# Reshaping a nanobody against a YdhG-like protein

The target is a YdhG-like domain-containing protein from Lactobacillales, and the sequence used here may be just one domain of it. Its binding site combines helix, strand and loop, mixing nonpolar side chains with polar and positively charged ones.

Target sequence: MEMIKITDYLAQVAPEHQALMEELYHYLQSLMPVGVTETISYQMPAFYLGKPVVYFAAAKKHWGLYPTPGPIAHFAEELAKYPTSKGAIRFSYTEPLPKELLAKIVSYRLTEIKAAN

Starting nanobody: QVQLQESGGGLVQAGDSLRLSCAASGRTGIIYTMGWFRQAPGKEREFVAASGMDTYYADSVKGRFTISRNNAKNTVYLQMNSLKPEDTAVYYCVASSDPGFDDQVRESDFDYWGQGTQVTVSS

Predicted complex (target, then binder):
């Protein structure tokens, strides 16, 4: 089996960011219903429920959440204070995880996936 | 610190093919995107191709150039077919620690740059 575990990815994150990225991983994992799988896609951690739920990544100067474009468009007003693109939201390493916002984004995406089935 | 080492440049005839390679070495950080820029004599550097979450090509090379990667070796390749004298340039390997771009790929999106390899296409 190829290396596909998110814990293998976390070991490669810069040491100064590992604690925050481990906290993020465990928090996102806690938001996932039964049936969600974990993988590495595009060299990024990914959660899947038949379709992508969310990716995350530790970049050099920020970390990012990649929830697909739907949630970003839906939460545009709440995301106004963050740098965003069509499919990405950037977060500072120096701020605590915005857990309430992350939970809203993941919940909305899970609803999208279930509605499409 | 990441180091990018290009190889495979050289002198070829118009219509020929050439394959560039670029290997990343150094620190163990994650490189999400690798690609190529080029600079012809007397011109500004221009984007050629990049491979990350998506694959991007400059219009001038679409259909002739193919970018590919071997992630296990941290290596990116540029297969250049149907080469033209206009493709003559120094080709720079680039890499980014950011997986996401907007629709436009810019020089500022890349953290690491190689030394460049010369490609010369004679008529």
């Amino acid at each position: 089996m190829e290396m596909i575990k998110i814990t293998d990815y976390l070991a490669q994150v810069a040491p100064e960011h590992q604690a925050l990225m481990e906290e993020l991983y465990h928090y996102l994992q806690s938001l996932m219903p039964v049936g969600v799988t974990e993988t590495i896609s595009y060299q990024m951690p990914a959660f899947y429920l038949g379709k992508p739920v969310v990716y995350f990544a530790a970049a050099k100067k920020h970390w990012g959440l990649y929830p697909t474009p739907g949630p970003i468009a839906h939460f545009a007003e709440e995301l106004a204070k963050y740098p965003t693109s069509k499919g990405a939201i950037r977060f500072s390493y120096t701020e605590p995880l915005p857990k309430e916002l992350l939970a809203k984004i993941v919940s909305y995406r899970l609803t999208e996936i279930k509605a499409a089935n | 610190q990441v180091q990018l080492q290009e190889s495979g440049g050289g002198l070829v005839q118009a219509g020929d093919s050439l394959r560039l390679s670029c290997a990343a070495s150094g620190r163990t950080g994650i490189i999400y995107t690798m690609g190529w820029f080029r600079q012809a004599p007397g011109k500004e550097r221009e984007f050629v191709a990049a491979s990350g979450m998506d694959t991007y090509y400059a219009d001038s090379v679409k259909g002739r150039f193919t970018i590919s990667r071997n992630n296990a070796k941290n290596t990116v390749y540029l297969q250049m077919n149907s080469l033209k004298p206009e493709d003559t340039a120094v080709y720079y390997c680039v890499a980014s620690s950011d997986p996401g771009f907007d629709d436009q790929v810019r020089e500022s999106d890349f953290d690491y740059w190689g030394q460049g390899t010369q490609v010369t296409v004679s008529s």

The structures and binding effects that follow are computed predictions, not laboratory measurements. Residues are numbered sequentially along each chain, not by an antibody scheme. Each mutant is built from and compared with the reference, the best design so far, which at first is the starting nanobody.

## D98G + P99Q

In the binder's CDR3, Asp98 forms a salt bridge with target Arg90, while Pro99 rests on target Met44, Ala57 and Tyr66. The D98G + P99Q form is predicted to grip far less tightly, and no reliable pose emerges. Losing both a charge pair and a rigid nonpolar ring may leave the loop unanchored.

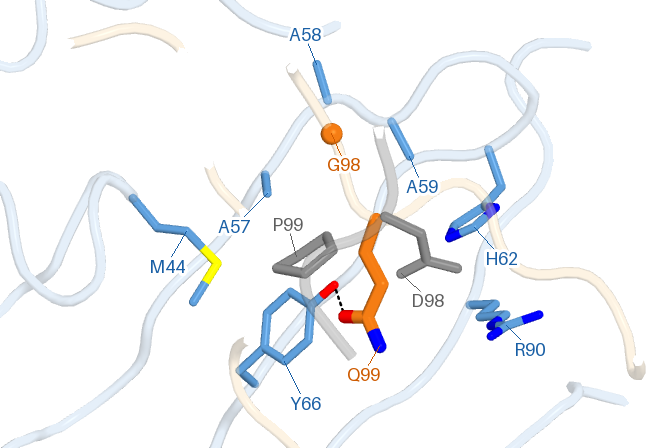
D98G + P99Q near target Met44, Ala57, Tyr66 and Arg90, with old side chains gray, new ones orange and target residues blue. The close-ups each come from a single predicted structure, whose polar contacts are dashed; the text counts only contacts that most of the models share.

## T28Y + D54H

Neither Thr28 in CDR1 nor Asp54 in CDR2 has a lasting contact with the target. The computed verdict on T28Y + D54H is improved binding, and this mutant becomes the reference.

Tyr28 lies against target Gln12 and Pro15, and binder Gly29 gains a backbone-to-backbone hydrogen bond with Gln12. His54 makes no steady contact. Aromatic rings pack well on proline, which makes Tyr28 the likelier contributor, though the replacements are not tested separately.

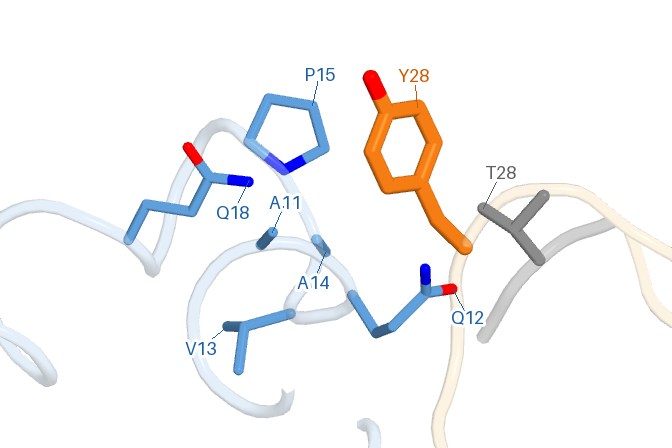
T28Y beside target Gln12 and Pro15.

## Y28T + M53L

Binder Tyr28 covers target Gln12 and Pro15, and Met53 in CDR2 touches target Tyr42 and Met44. Predicted binding after Y28T + M53L is much weaker, with no dependable pose. Threonine shortens CDR1's reach, and branched leucine may fit poorly where flexible methionine sits.

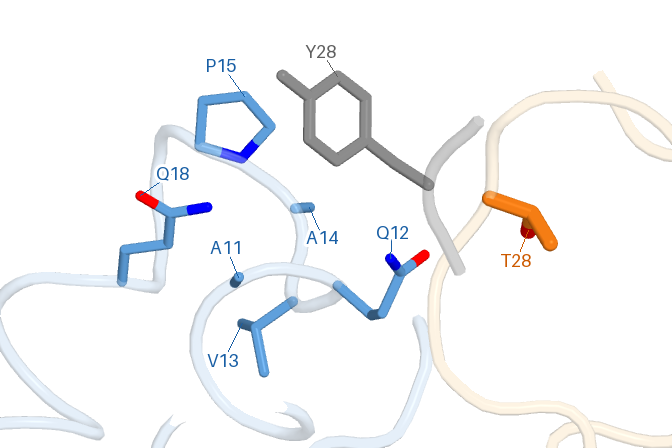
Y28T beside target Gln12 and Pro15.

## I30V + F101H

Ile30 in CDR1 packs against target Tyr9 and Gln12, while Phe101 in CDR3 has no stable partner. The modelled consequence of I30V + F101H is weakened binding.

Val30 touches target Met3, Tyr9 and Gln43, and His101 stays unengaged. Despite new contacts elsewhere, binder Tyr32 loses its hydrogen bond to Tyr9 and its packing on Tyr9 and Ala57. The smaller valine may let CDR1 settle differently.

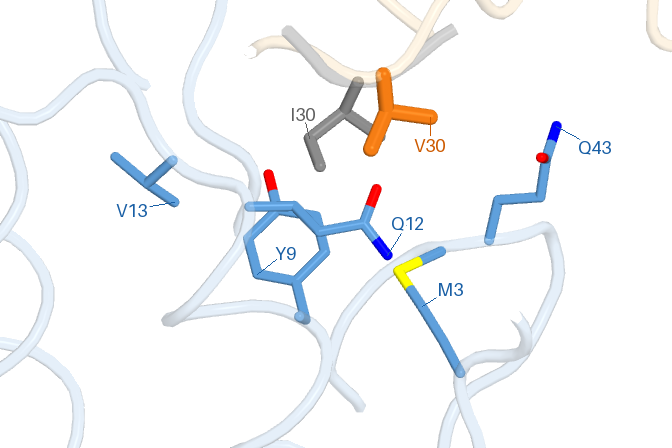
I30V among target Met3, Tyr9, Gln12 and Gln43.

## G29A + M53L

Binder Gly29 hydrogen-bonds to the backbone of target Gln12, and Met53 spans target Tyr42 and Met44. The G29A + M53L form is expected to hold on far less tightly.

Ala29 only grazes Gln12, Leu53 keeps Tyr42 alone, and binder Tyr32 parts from target Tyr9. New hydrogen bonds elsewhere evidently do not compensate. Alanine may restrict a backbone shape that glycine allows, but leucine is also suspect, since both mutants carrying it fare badly.

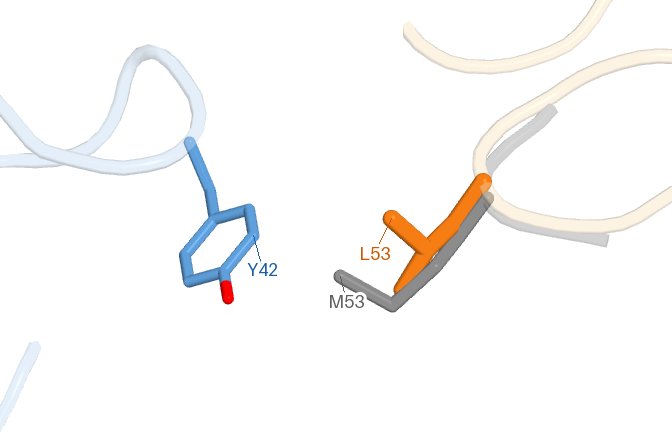
M53L next to target Tyr42.

## Y32F + P99S

Tyr32 in CDR1 hydrogen-bonds to target Tyr9 and the Ala58 backbone, and packs among Tyr9, Gln43, Met44, Ala57 and Ala58. Binder Pro99 shares Met44 and Ala57 and also meets Tyr66.

For Y32F + P99S, the prediction is a steep decline, with no convincing pose. Phenylalanine lacks the hydrogen-bonding hydroxyl, and serine gives up proline's nonpolar ring. Either loss could be responsible.

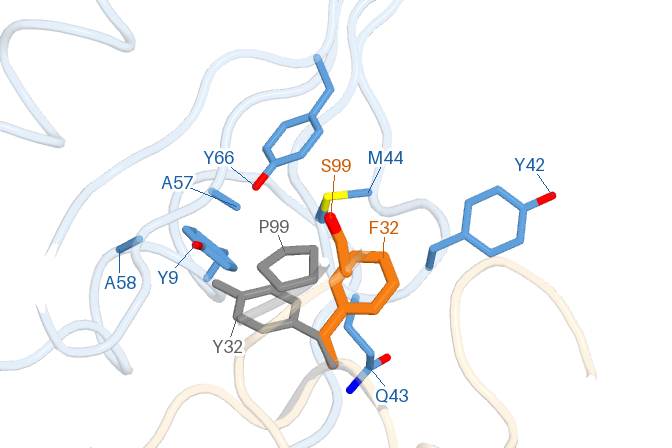
Y32F + P99S near target Tyr9, Met44, Ala57, Ala58 and Tyr66.

## Y28H + S97T

Binder Tyr28 rests on target Gln12 and Pro15, while Ser97 in CDR3 skims target Ala58, Ala59 and Lys60. Predicted binding after Y28H + S97T is about the same, and the reference stays.

Thr97 skims the same residues, His28 has no steady contact, and binder Gly29 loses its hydrogen bond. The contacts do not explain this tolerance, but it suggests that Tyr28's packing is not indispensable.

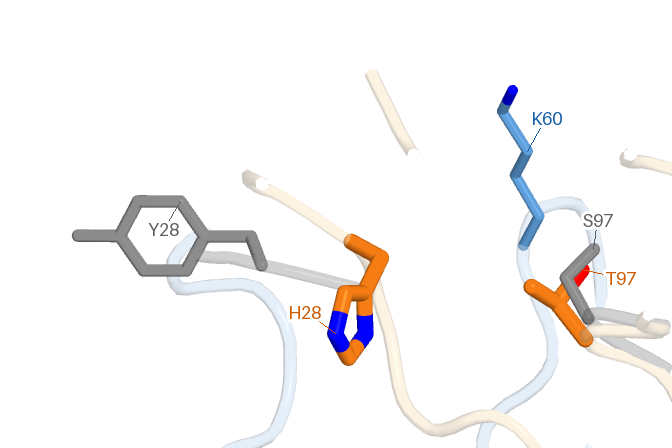
Y28H + S97T, with target Lys60 drawn.

## Y28K + F101I

Here binder Tyr28, on target Gln12 and Pro15, is replaced along with the unengaged Phe101. The computed consequence of Y28K + F101I is greatly weakened binding.

Neither new side chain finds a partner. CDR1 gains contacts with target Gln43, but Gly29 and Ile30 leave Gln12, and Tyr32 stops packing on Tyr9. This wider rearrangement may be why the mutant fares worse than the one with His28.

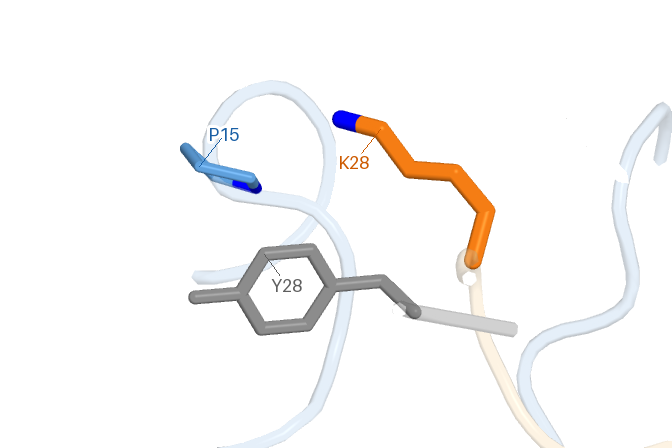
Y28K near target Pro15.

## F101Y + D103P

In CDR3, neither Phe101 nor Asp103 touches the target consistently. The F101Y + D103P form is predicted to grip more tightly and becomes the reference, retaining Tyr28 and His54.

Tyr101 packs against the target loop at Lys86 and Gly87, where glycine leaves the backbone accessible to a flat ring with a polar tip. Pro103 has no steady contact but could stiffen CDR3, so both replacements may contribute.

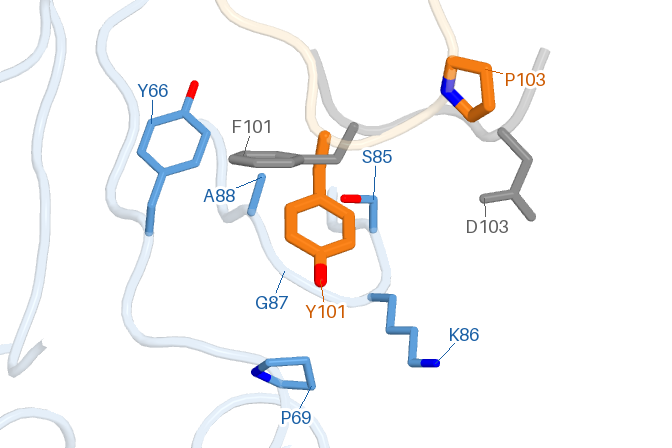
F101Y + D103P near target Ser85, Lys86, Gly87 and Ala88.

## Y28T + Y101F

Binder Tyr28 now touches target Gln12, Ala14 and Pro15, and Tyr101 lies on Lys86 and Gly87. Y28T + Y101F is modelled as binding more weakly than the reference.

Thr28 makes no lasting contact, and binder Gly29 loses its hydrogen bond. Phe101 moves to target Pro83, Thr84, Ser85, Ala88 and Arg90. The hydroxyl may help position the ring, and touching more residues does not by itself make a better design.

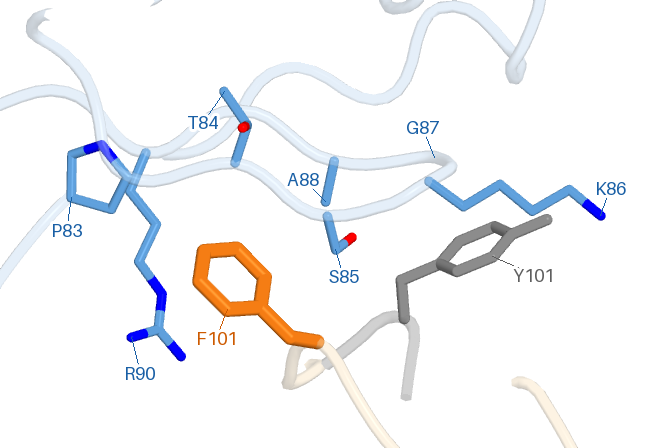
Y101F along target Pro83 to Ala88, with Arg90.

## Y28T + S97T

Binder Tyr28 contacts target Gln12, Ala14 and Pro15, while Ser97 brushes Ala58, Ala59 and Lys60. Predicted binding after Y28T + S97T is weaker.

Thr28 is disengaged and Thr97 still only brushes the surface, although binder Asp98 gains a hydrogen bond to target His62. Because S97T is tolerated alongside His28 in an earlier background, the loss more likely comes from position 28.

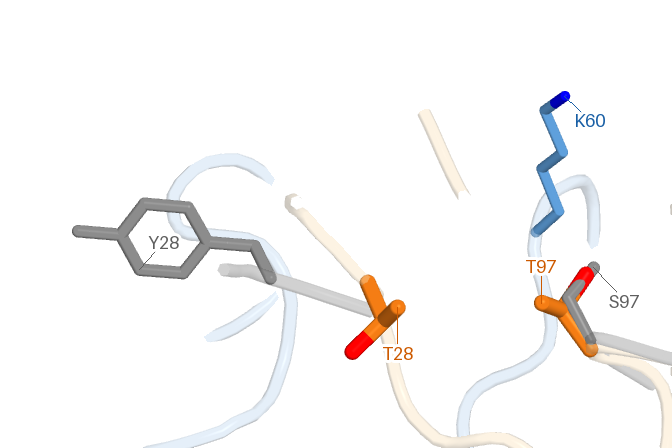
Y28T + S97T, with target Lys60 drawn.

## Y28M + G52S

Binder Tyr28 sits on target Gln12, Ala14 and Pro15, and Gly52 in CDR2 makes slight contact with target Tyr42. The expected consequence of Y28M + G52S is a large loss of binding, with no trustworthy pose. Methionine lacks a flat ring and serine might disturb CDR2, but their effects cannot be separated.

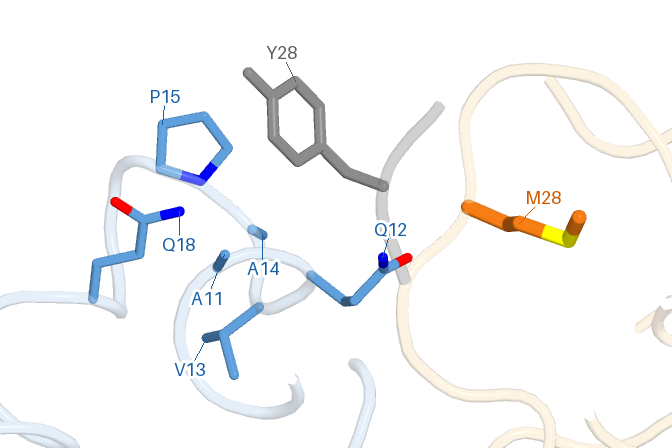
Y28M beside target Gln12, Ala14 and Pro15.

## Y32N + Y101I

Binder Tyr32 hydrogen-bonds to target Tyr9 and Ala58 while packing around Met44, and Tyr101 covers Lys86 and Gly87. The Y32N + Y101I form is predicted to grip less tightly.

Asn32 keeps only a new hydrogen bond to the target Tyr42 backbone, and Ile101 has no steady contact. Binder Ser97 and Asp111 gain contacts with target Lys60, but these apparently cannot make up for the missing rings.

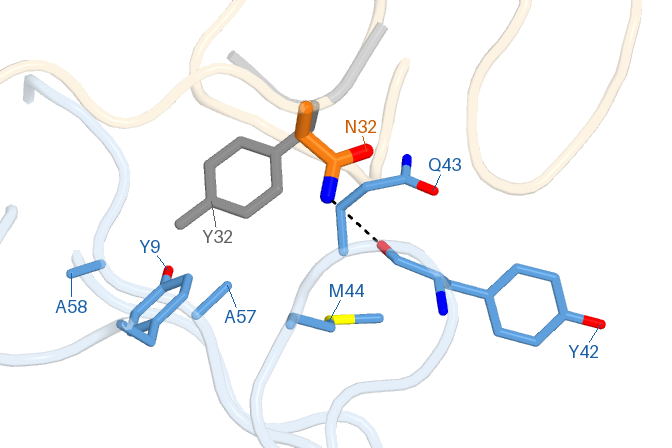
Y32N among target Tyr9, Tyr42, Met44 and Ala58.

## G52Y + Y112M

Binder Gly52 only grazes target Tyr42, and Tyr112 in CDR3 is similarly marginal at target Lys60. The computed verdict on G52Y + Y112M is improved binding, so both replacements join the reference.

Tyr52 packs on Tyr42 and hydrogen-bonds to its backbone. Met112 has no steady contact, but binder Ser97 gains a backbone-to-backbone hydrogen bond with Lys60. Binder Tyr32 gives up packing on Tyr9 and Ala58 while keeping its hydrogen bonds. Filling the space beside Tyr42 plausibly helps, though Met112 may also let CDR3 settle closer.

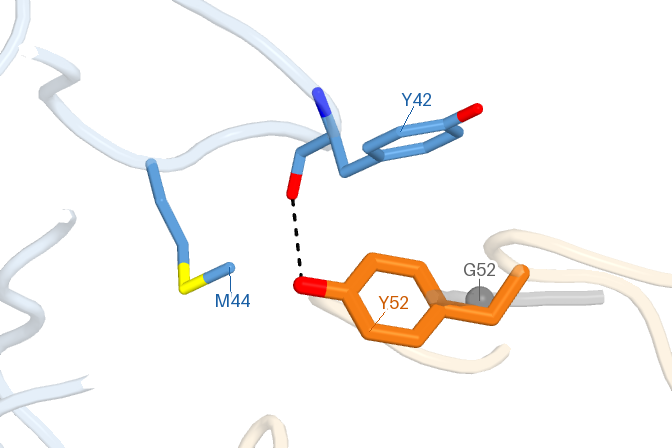
G52Y beside target Tyr42 and Met44.

## R27L + Y32W

Arg27 in CDR1 lightly touches target Gln12. Binder Tyr32 hydrogen-bonds to target Tyr9 and Ala58 and packs on Gln43, Met44 and Ala57. Predicted binding after R27L + Y32W is far weaker, and no reliable pose is found. Tryptophan is bulkier and lacks the hydroxyl, so it probably fits poorly, though Leu27 may share the blame.

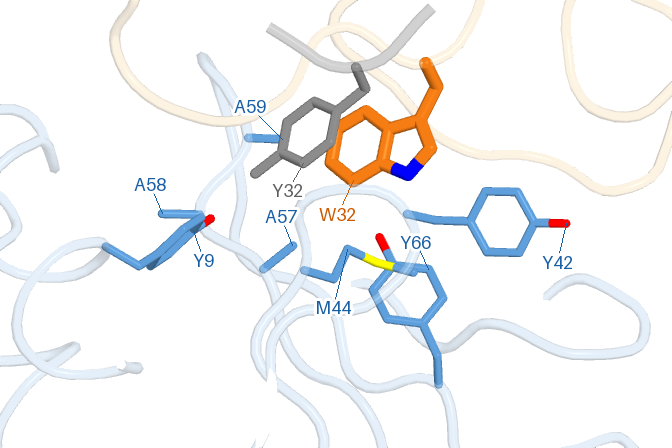
Y32W among target Tyr9, Met44, Ala57 and Ala58.

## R27P + Y32D

The same binder positions change again: Arg27, at the fringe of target Gln12, and Tyr32, nestled against Gln43, Met44 and Ala57. The modelled consequence of R27P + Y32D is severely weakened binding, without a settled pose. Aspartate would put a charge against largely nonpolar neighbors, and proline could distort CDR1.

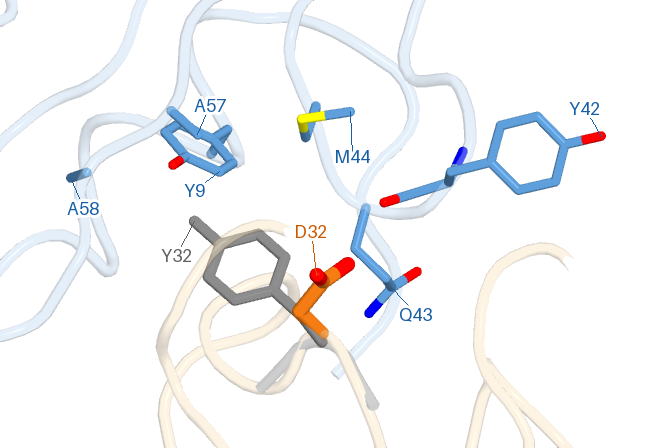
Y32D among target Tyr9, Gln43, Met44 and Ala57.

## I31H + Y101H

Ile31 in CDR1 just reaches target Gln43, while binder Tyr101 packs on Lys86 and Gly87. The I31H + Y101H form is expected to grip less tightly.

His31 remains marginal at Gln43, and His101 only brushes target Ser85, Gly87 and Ala88. The smaller ring probably covers this loop less well, although an effect of His31 cannot be excluded.

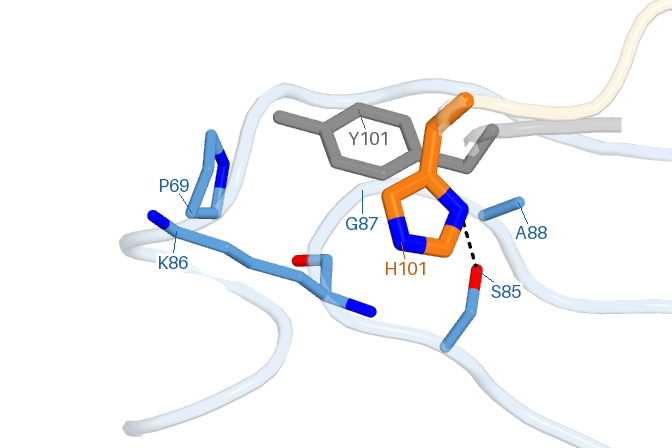
Y101H near target Ser85, Lys86, Gly87 and Ala88.

## What this target wants

The best design carries T28Y + G52Y + D54H + F101Y + D103P + Y112M. It is predicted to bind far better than the starting nanobody, with a confidently modelled interface.

Final nanobody: QVQLQESGGGLVQAGDSLRLSCAASGRYGIIYTMGWFRQAPGKEREFVAASYMHTYYADSVKGRFTISRNNAKNTVYLQMNSLKPEDTAVYYCVASSDPGYDPQVRESDFDMWGQGTQVTVSS

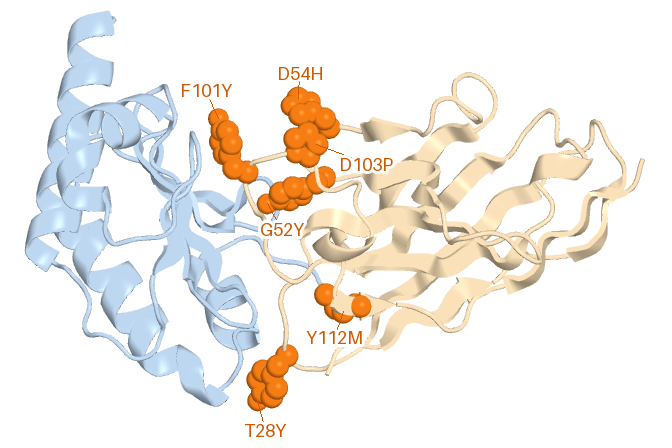
The final complex, with the target pale blue, the binder pale orange and side chains that differ from the start as orange spheres.

The predictions favor a nonpolar center with well-placed hydrogen bonds. Binder Tyr32 and Pro99 share target Met44 and Ala57, with Tyr32 bonding to Tyr9 and the Ala58 backbone. Beside them, acidic Asp98 pairs with target Arg90 and hydrogen-bonds to His62, while the Ser97 backbone bonds to Lys60. Framework residues Asn71 and Ala72 add contacts with target Gln43 and the start of the target chain.

Around that center, the predictions favor tyrosines: binder Tyr28 on target Gln12 and Pro15, Tyr52 on Tyr42, and Tyr101 on Lys86 and Gly87. They also favor keeping Gly29 for its backbone bond to Gln12, Ile30 against Tyr9, and flexible Met53 against Tyr42. His54, Pro103 and Met112 make no steady contacts, and their value is unresolved.

Every mutant changes a pair of residues, so the cautions are inferences. The predictions argue against replacing Tyr32, even with another aromatic, against giving up Asp98 or Pro99, and against leucine at 53. At 28, histidine appears tolerated, whereas threonine, lysine and methionine appear in weaker mutants, as do phenylalanine, isoleucine and histidine in place of Tyr101.